Side-chain swaps in a minibinder against an Acidobacteriota substrate-binding protein

The target was a substrate-binding domain-containing protein from Acidobacteriota, or possibly one domain of it. Its site spanned a loop and the adjoining helix, a neighboring strand and several outlying residues. All structures and outcomes described here were computed, and none was measured experimentally.

Target sequence: MKRRVFLAAGAAGLAAACRRSGKRRIAVIPKGTSHLFWVSVQAGALAAGKQFNVEILWNGPATETDFNRQIQIIDAMIAQRVDGIAVAVSERQALAGPIDRAVAAGIPVTVFDSGVDTQSYMSYVGTDNVLAGRMAARKLAEILGGKGKVAVVLHMPGSLSTMDRETGFKDEVERKFPGLKIVAEQFGMSDRAKSRAAAENILAAHPDLDAFFTSTEPSATGTILALKSRDLQKKVKLVTVDSSDNLVEEMRAGVLSAMIAQDPFGMAFQTVKTLVDKLDGKQPPKRIDLEPIVITAPDLDKPEVQQLLKPDIRKYL

Starting binder sequence: MQTLAELLQEFLIGLRNMKSDDPDDSSQTAGLSPAERRAYRRRRRREFIAMQAGRLRNWFRSR

Predicted structure:
Amino acid sequence: MKRRVFLAAGAAGLAAACRRSGKRRIAVIPKGTSHLFWVSVQAGALAAGKQFNVEILWNGPATETDFNRQIQIIDAMIAQRVDGIAVAVSERQALAGPIDRAVAAGIPVTVFDSGVDTQSYMSYVGTDNVLAGRMAARKLAEILGGKGKVAVVLHMPGSLSTMDRETGFKDEVERKFPGLKIVAEQFGMSDRAKSRAAAENILAAHPDLDAFFTSTEPSATGTILALKSRDLQKKVKLVTVDSSDNLVEEMRAGVLSAMIAQDPFGMAFQTVKTLVDKLDGKQPPKRIDLEPIVITAPDLDKPEVQQLLKPDIRKYL
Amino acid sequence: MQTLAELLQEFLIGLRNMKSDDPDDSSQTAGLSPAERRAYRRRRRREFIAMQAGRLRNWFRSR
């Protein structure tokens, strides 16, 4: 019997069954699965999958150090012929090859959260660190009524991501808020104890200080300890980049006025959207820099903040 | 007040950090050409040097 006759008689049904269910399939590969950040990423990816009618294949290593597991997952998704891959790269050199293989196989790849040592991916989606600094400046100006003395506890010399936050803050103050005066800045060296010492030095030199800006969680935590040691935590305001369980507690206690945090839900949503747009014949941008979330004490109960703090993927299943 | 040794150490650490292939750096330069990446790094290095020069001047004036 000729194969053409067999295909004509019954293969139409078999061909339809072999083409998948009609939903496009997008793999979303986090660095790890145990941290609340990645649960928020999963929620954002699932929300995009629901809105755009695509199947989200969520799979990643248990820990962020297991880049070999990420390689295995990418290769499995290539073998399954998924329609798109979103990956948060855990090791920038090791993941370049797998990404190149996916692209060579005709699968669009969006990288998010962290960069990789290849240019073959379609889009990068990450947090806008300069804007994070600008947003912190605007919030601090609001809190201080547009005037006062401000100090900065910097993170780490030569760390470009935190330098972008710090530059964004200082430039926004200088450009938009001439009543705010940056009177001191000192590095906390990515260390809570040294950040405390930096804040203590600044407080001693500037007894009329109105506020701190801190560019990271270690800088914020050390600054809080310095303020508490001088009983200043209710008088000197603090705005920080980053969030943590400890910083949420300090915000509820009135010690911390604002956190400028990443938006893992929005990042994942936009990441999936780039792949959907590509599959729909559109041209997504090479780079998307996302606006951070401003969190204040009244905001802690808002749904979008709760997705960051207490993510619940059940809503999107 | 920070010591002169601390300020010089921070300067050296910063120069070293900006020359390395730091994961932070790859995130900041994602999607840039090699020339654009070099220009970004040069600009940030100049800004860091200017900041540290100002801190050293203030240290000497405060003595």

The 63-residue binder began with its first helix against target P157 and G158, its second against target L160 and S161, and its third reaching from target D164 to the strand bearing E185 and F187. Its loops met target R92, Y121, Y124 and R287. Every swap was made in the binder, and all residues numbered above 63 belong to the target. Each candidate was compared with the baseline, the best design up to that point.

(1) D24N with F48L ranked worse than the starting design. In helix 2, D24 had hydrogen-bonded to target S159 and S161, while F48 in helix 3 had rested against P157 and F187. Neither replacement held a steady contact, and new hydrogen bonds elsewhere did not compensate. Asparagine may be a poorer partner for serine hydroxyls, and leucine may cover too little of the ring surfaces, but the two effects could not be separated.

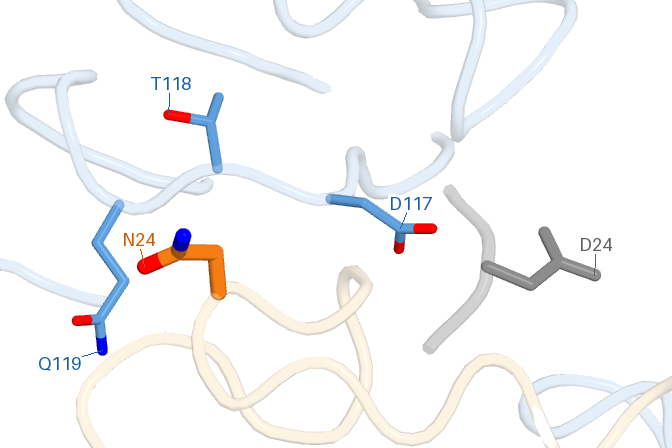
D24N near target D117, T118 and Q119, with the old binder laid onto the new pose (old side chain gray, new one orange, target residues blue). Dashes in these pictures mark polar contacts in a single prediction; the description keeps to bonds found in a majority of the models.

(2) R37A and M51E, both in helix 3, left the ranking about the same. R37 had only grazed target Q119, so alanine gave up little. M51 had packed against L154, E185 and F187, whereas E51 formed a salt bridge with K170 and lay near the like-charged E185. The new attraction may have offset the repulsion and lost packing. The baseline stayed.

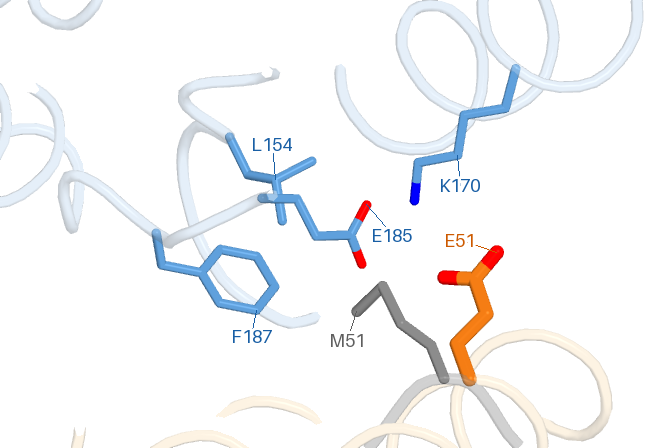
M51E with target L154, K170, E185 and F187.

(3) The candidate carrying E10Y and G31S ranked far worse. It could not be placed on the target reliably. E10 in helix 1 had lain against target P157, F187 and M189, and the backbone of loop residue G31 had hydrogen-bonded to Y121. Tyrosine may have crowded the first patch, or the loop may have needed glycine's flexibility.

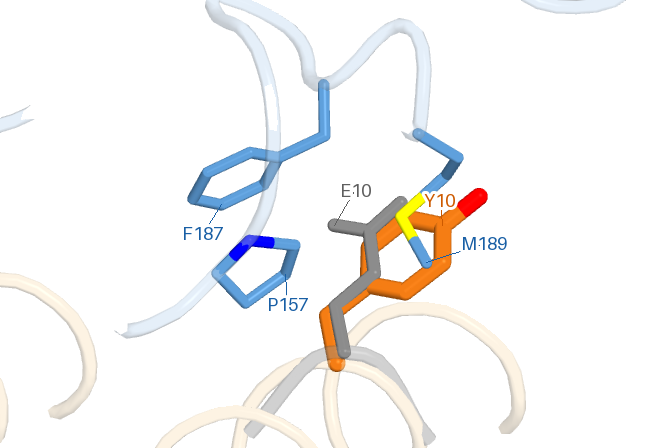
E10Y with target P157, F187 and M189.

(4) E10R with M51F also ranked far worse. No dependable binding arrangement emerged. Both original residues had packed against target F187, and the swaps reversed a charge on one side of it and put a rigid ring on the other. Both replacements of E10 had now accompanied a large drop, although neither was tested alone.

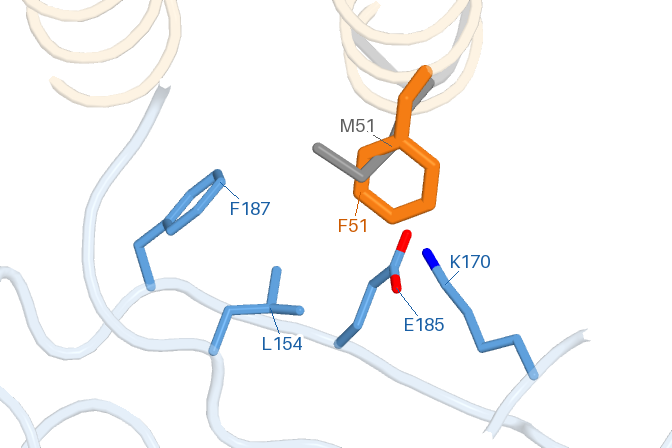
M51F laid onto the earlier design's pose, with target L154, K170, E185 and F187.

(5) Q2K and R55H made no real difference to the ranking. Near the binder's N terminus, K2 kept the packing against target Q186 and added a hydrogen bond to the F187 backbone. In helix 3, H55 retained contact with F187 and both packed against and hydrogen-bonded to E185, while M51 lost its contact with E185. The extra bonds brought no evident gain, and the swaps were dropped.

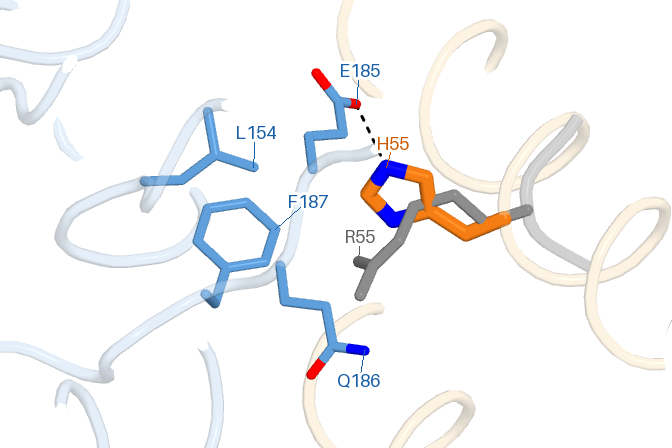
R55H with target L154, E185, Q186 and F187.

(6) S26A together with G54R ranked better. S26 in helix 2 had just brushed target R92 and G115, whereas alanine, which is nonpolar and favors helices, settled against both and V116. G54 in helix 3 had made no lasting contact, but arginine reached E185 to form a salt bridge and lay along K170 despite their shared charge. Binder R55 also gained a hydrogen bond to the E185 backbone. Either swap could have helped, and both entered the baseline.

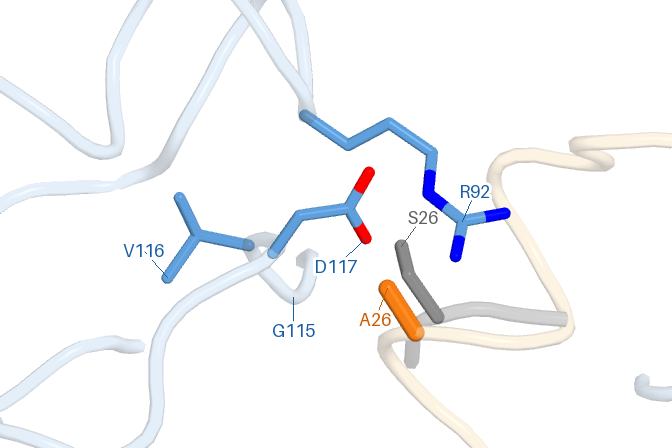
S26A with target R92, G115, V116 and D117.

(7) With G14N and D21V, the design ranked far worse. The prediction gave no trustworthy placement. G14 in helix 1 had sat just within reach of target P157 and G158, where a side chain might not fit. Loop residue D21 had hydrogen-bonded to R92 through its backbone, and a branched valine might have altered that loop's shape. Neither explanation was isolated.

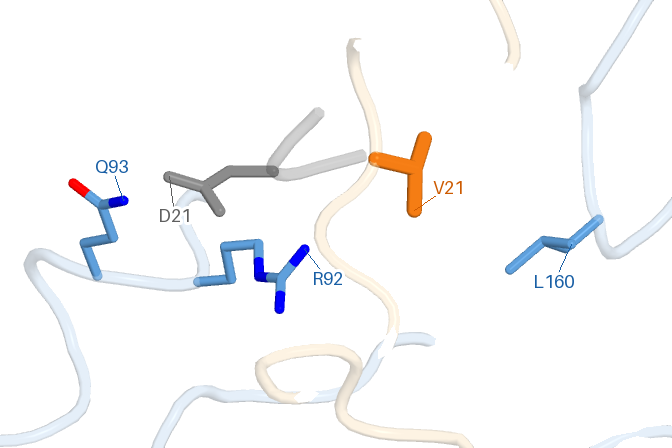
D21V laid onto the earlier design's pose, with target R92, Q93 and L160.

(8) The pair D22H and R44I ranked better. Loop residue H22 kept the backbone hydrogen bond to target R92, so its contacts explained little. In helix 3, I44 gave up arginine's salt bridge with D164 but still packed against L160 and M163, a nonpolar surface that plausibly suited isoleucine. Binder M18 also gained contact with L160, while Y40 lost it. Both swaps were carried forward.

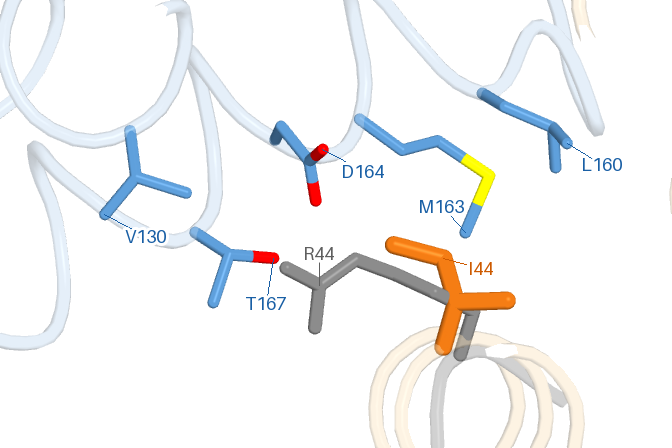
R44I with target V130, L160, M163, D164 and T167.

(9) M18H combined with A30R ranked far worse. The complex could not be modelled with confidence. M18 in helix 1 had covered target G158, L160 and M163, a surface probably less suited to polar histidine. Loop residue A30 had nestled against Y124 with its backbone hydrogen-bonded to R287, where arginine may have added both crowding and charge repulsion.

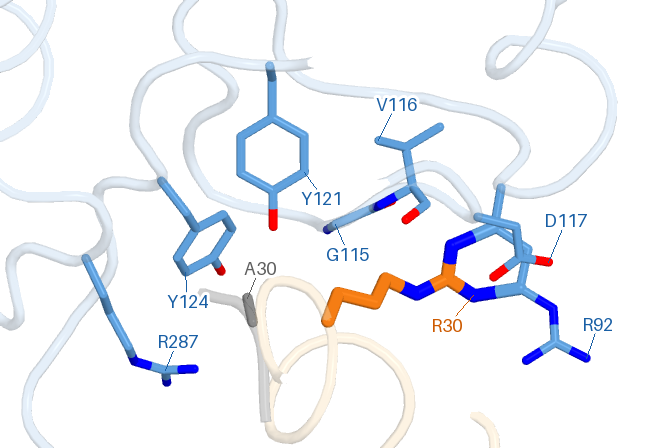
A30R with target R92, G115, V116, D117, Y121, Y124 and R287.

(10) N17R and Q28A gave a candidate that ranked better. In helix 1, R17 lost asparagine's hydrogen bond to the target P157 backbone but lay along G158 and S159. In helix 2, A28 let go of S161 while keeping its L160 packing and its backbone hydrogen bond to R287. Binder D25 gained a hydrogen bond to the L160 backbone and S27 one to S161, although D24 lost its bond to S159. The smaller residue may have let helix 2 reseat, but the gain belonged to the pair, which joined the baseline.

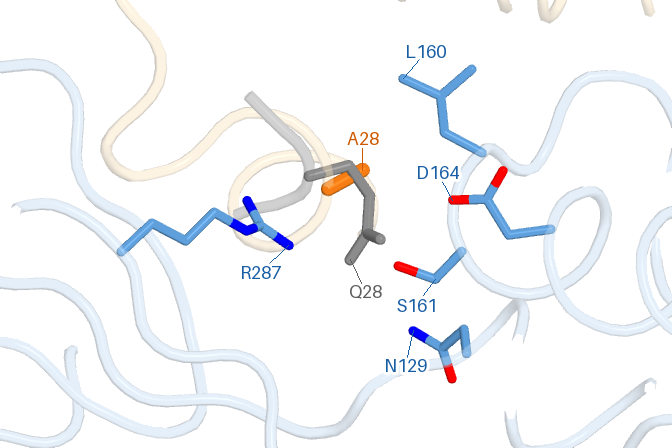
Q28A with target N129, L160, S161, D164 and R287.

(11) M18N with D21Y ranked far worse. N18 kept none of methionine's packing against target G158 and M163. Y21 leaned on R92 and hydrogen-bonded to D117, but the backbone bonds from binder positions 21 and 22 to R92 disappeared, as did the salt bridge from binder E47 to K170. The result fit a need for a nonpolar residue at 18, an undisturbed loop at 21, or both.

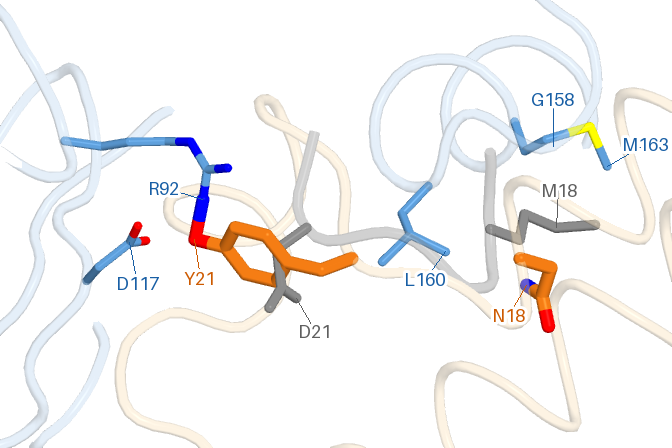
D21Y and M18N with target R92, D117, G158, L160 and M163.

(12) E47R and Q52E, both in helix 3, ranked worse. E47 had packed against target T167 and paired with K170, though it lay near the like-charged D171. R47 paired with D171 instead and lost the other two contacts. Position 52 only skimmed F187 before and after. Relieving one repulsion may not have repaid the lost contacts, though the added charge at 52 could also have mattered.

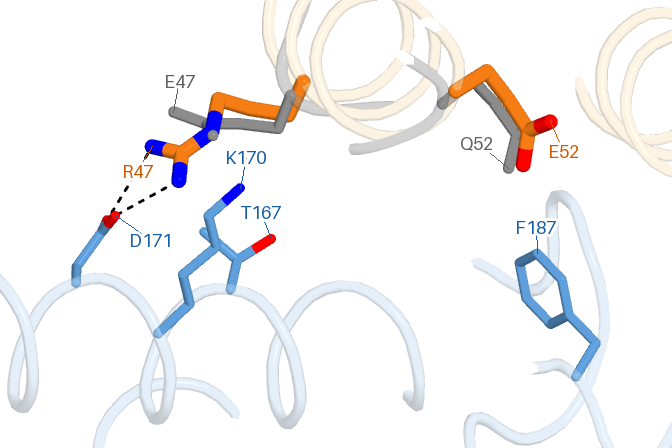
E47R and Q52E with target T167, K170, D171 and F187.

(13) The design with D25I and R37H ranked worse as well. I25 still packed against target L160 but lacked aspartate's hydrogen bond to its backbone, and the bonds from binder H22 to R92 and S27 to S161 were lost too. H37 gave up only a marginal touch on Q119. Because position 37 had earlier taken alanine without apparent cost, the loss of a polar group at 25 seemed the likelier cause.

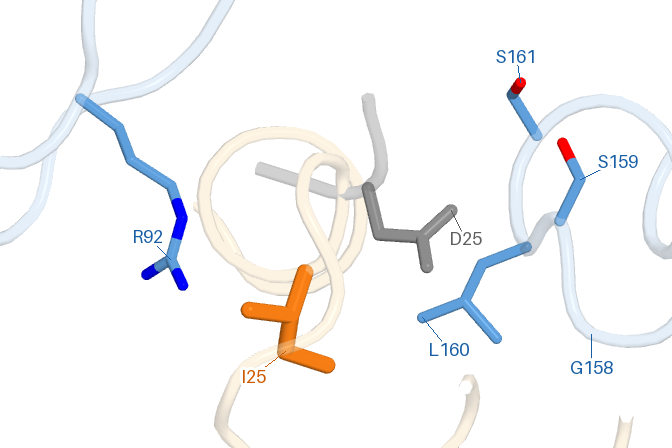
D25I with target R92, G158, S159, L160 and S161.

(14) Y40N with R54G, which restored the original glycine, ranked far worse. In helix 3, Y40 had packed against target L160 and D164 and hydrogen-bonded to D164 and the L160 backbone. The shorter asparagine held none of these contacts, and G54 lost the E185 salt bridge and K170 packing. Helix 3 thus lost two separate footholds, and either may have mattered.

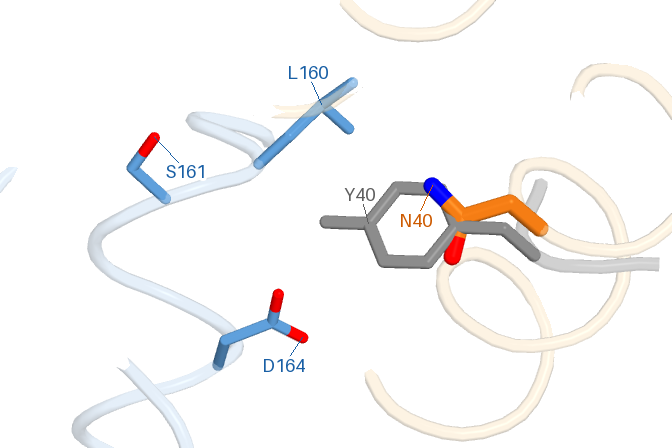
Y40N with target L160, S161 and D164.

(15) Y40V plus R55L ranked far worse. No convincing pose was found. Valine lacked tyrosine's reach and hydroxyl, and leucine could not supply arginine's side-chain hydrogen bond to the target E185 backbone. Position 55 had earlier tolerated histidine, which can still hydrogen-bond, so a polar group may have mattered there. The baseline was unchanged.

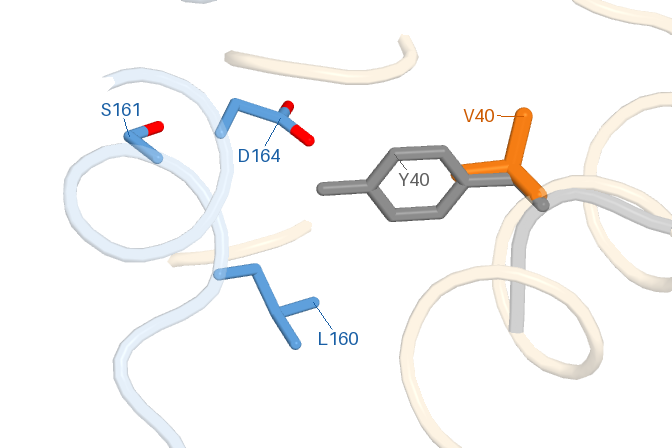
Y40V laid onto the earlier design's pose, with target L160, S161 and D164.

The best design was candidate 10, which carried N17R, D22H, S26A, Q28A, R44I and G54R. It ranked far better than the start, and its interface was predicted with confidence.

Final binder sequence: MQTLAELLQEFLIGLRRMKSDHPDDASATAGLSPAERRAYRRRIRREFIAMQARRLRNWFRSR

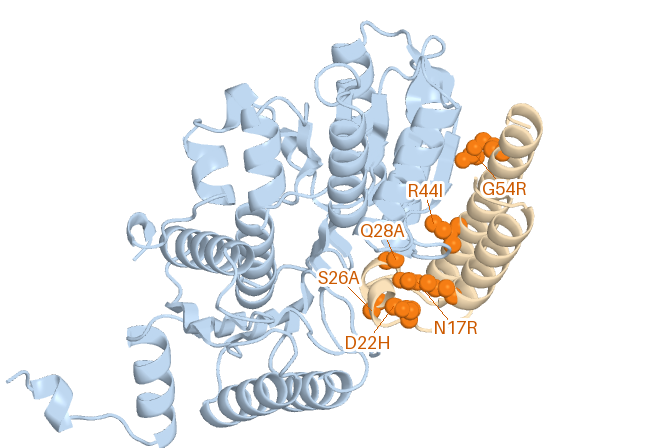
The final complex, with the target in pale blue, the binder in pale orange and side chains that differ from the start as orange spheres.

Because swaps came in pairs, preferences at single positions remained inferences. The predictions favored nonpolar binder side chains over the target's exposed patches: M18 and I44 around M163, and F48 and M51 around F187, where E10 also packed. They favored small residues at 26, 28 and 30, with glycine retained at 14 and 31, and an intact run of backbone hydrogen bonds to target R92, Y121 and R287. The favored polar contacts joined D25 to the target L160 backbone, Y40 to that backbone and D164, E47 to K170, and R54 and R55 to E185. Arginine at 17 lay along target G158 and S159, while position 37 appeared to contribute little.

The predictions argued against polar replacements for M18, tyrosine or arginine at 10, valine or tyrosine at 21, added bulk at 30, charge reversal at 47 and shorter side chains at 40. Overall, they favored close packing and well-placed hydrogen bonds, and a new salt bridge alone did not ensure a better rank.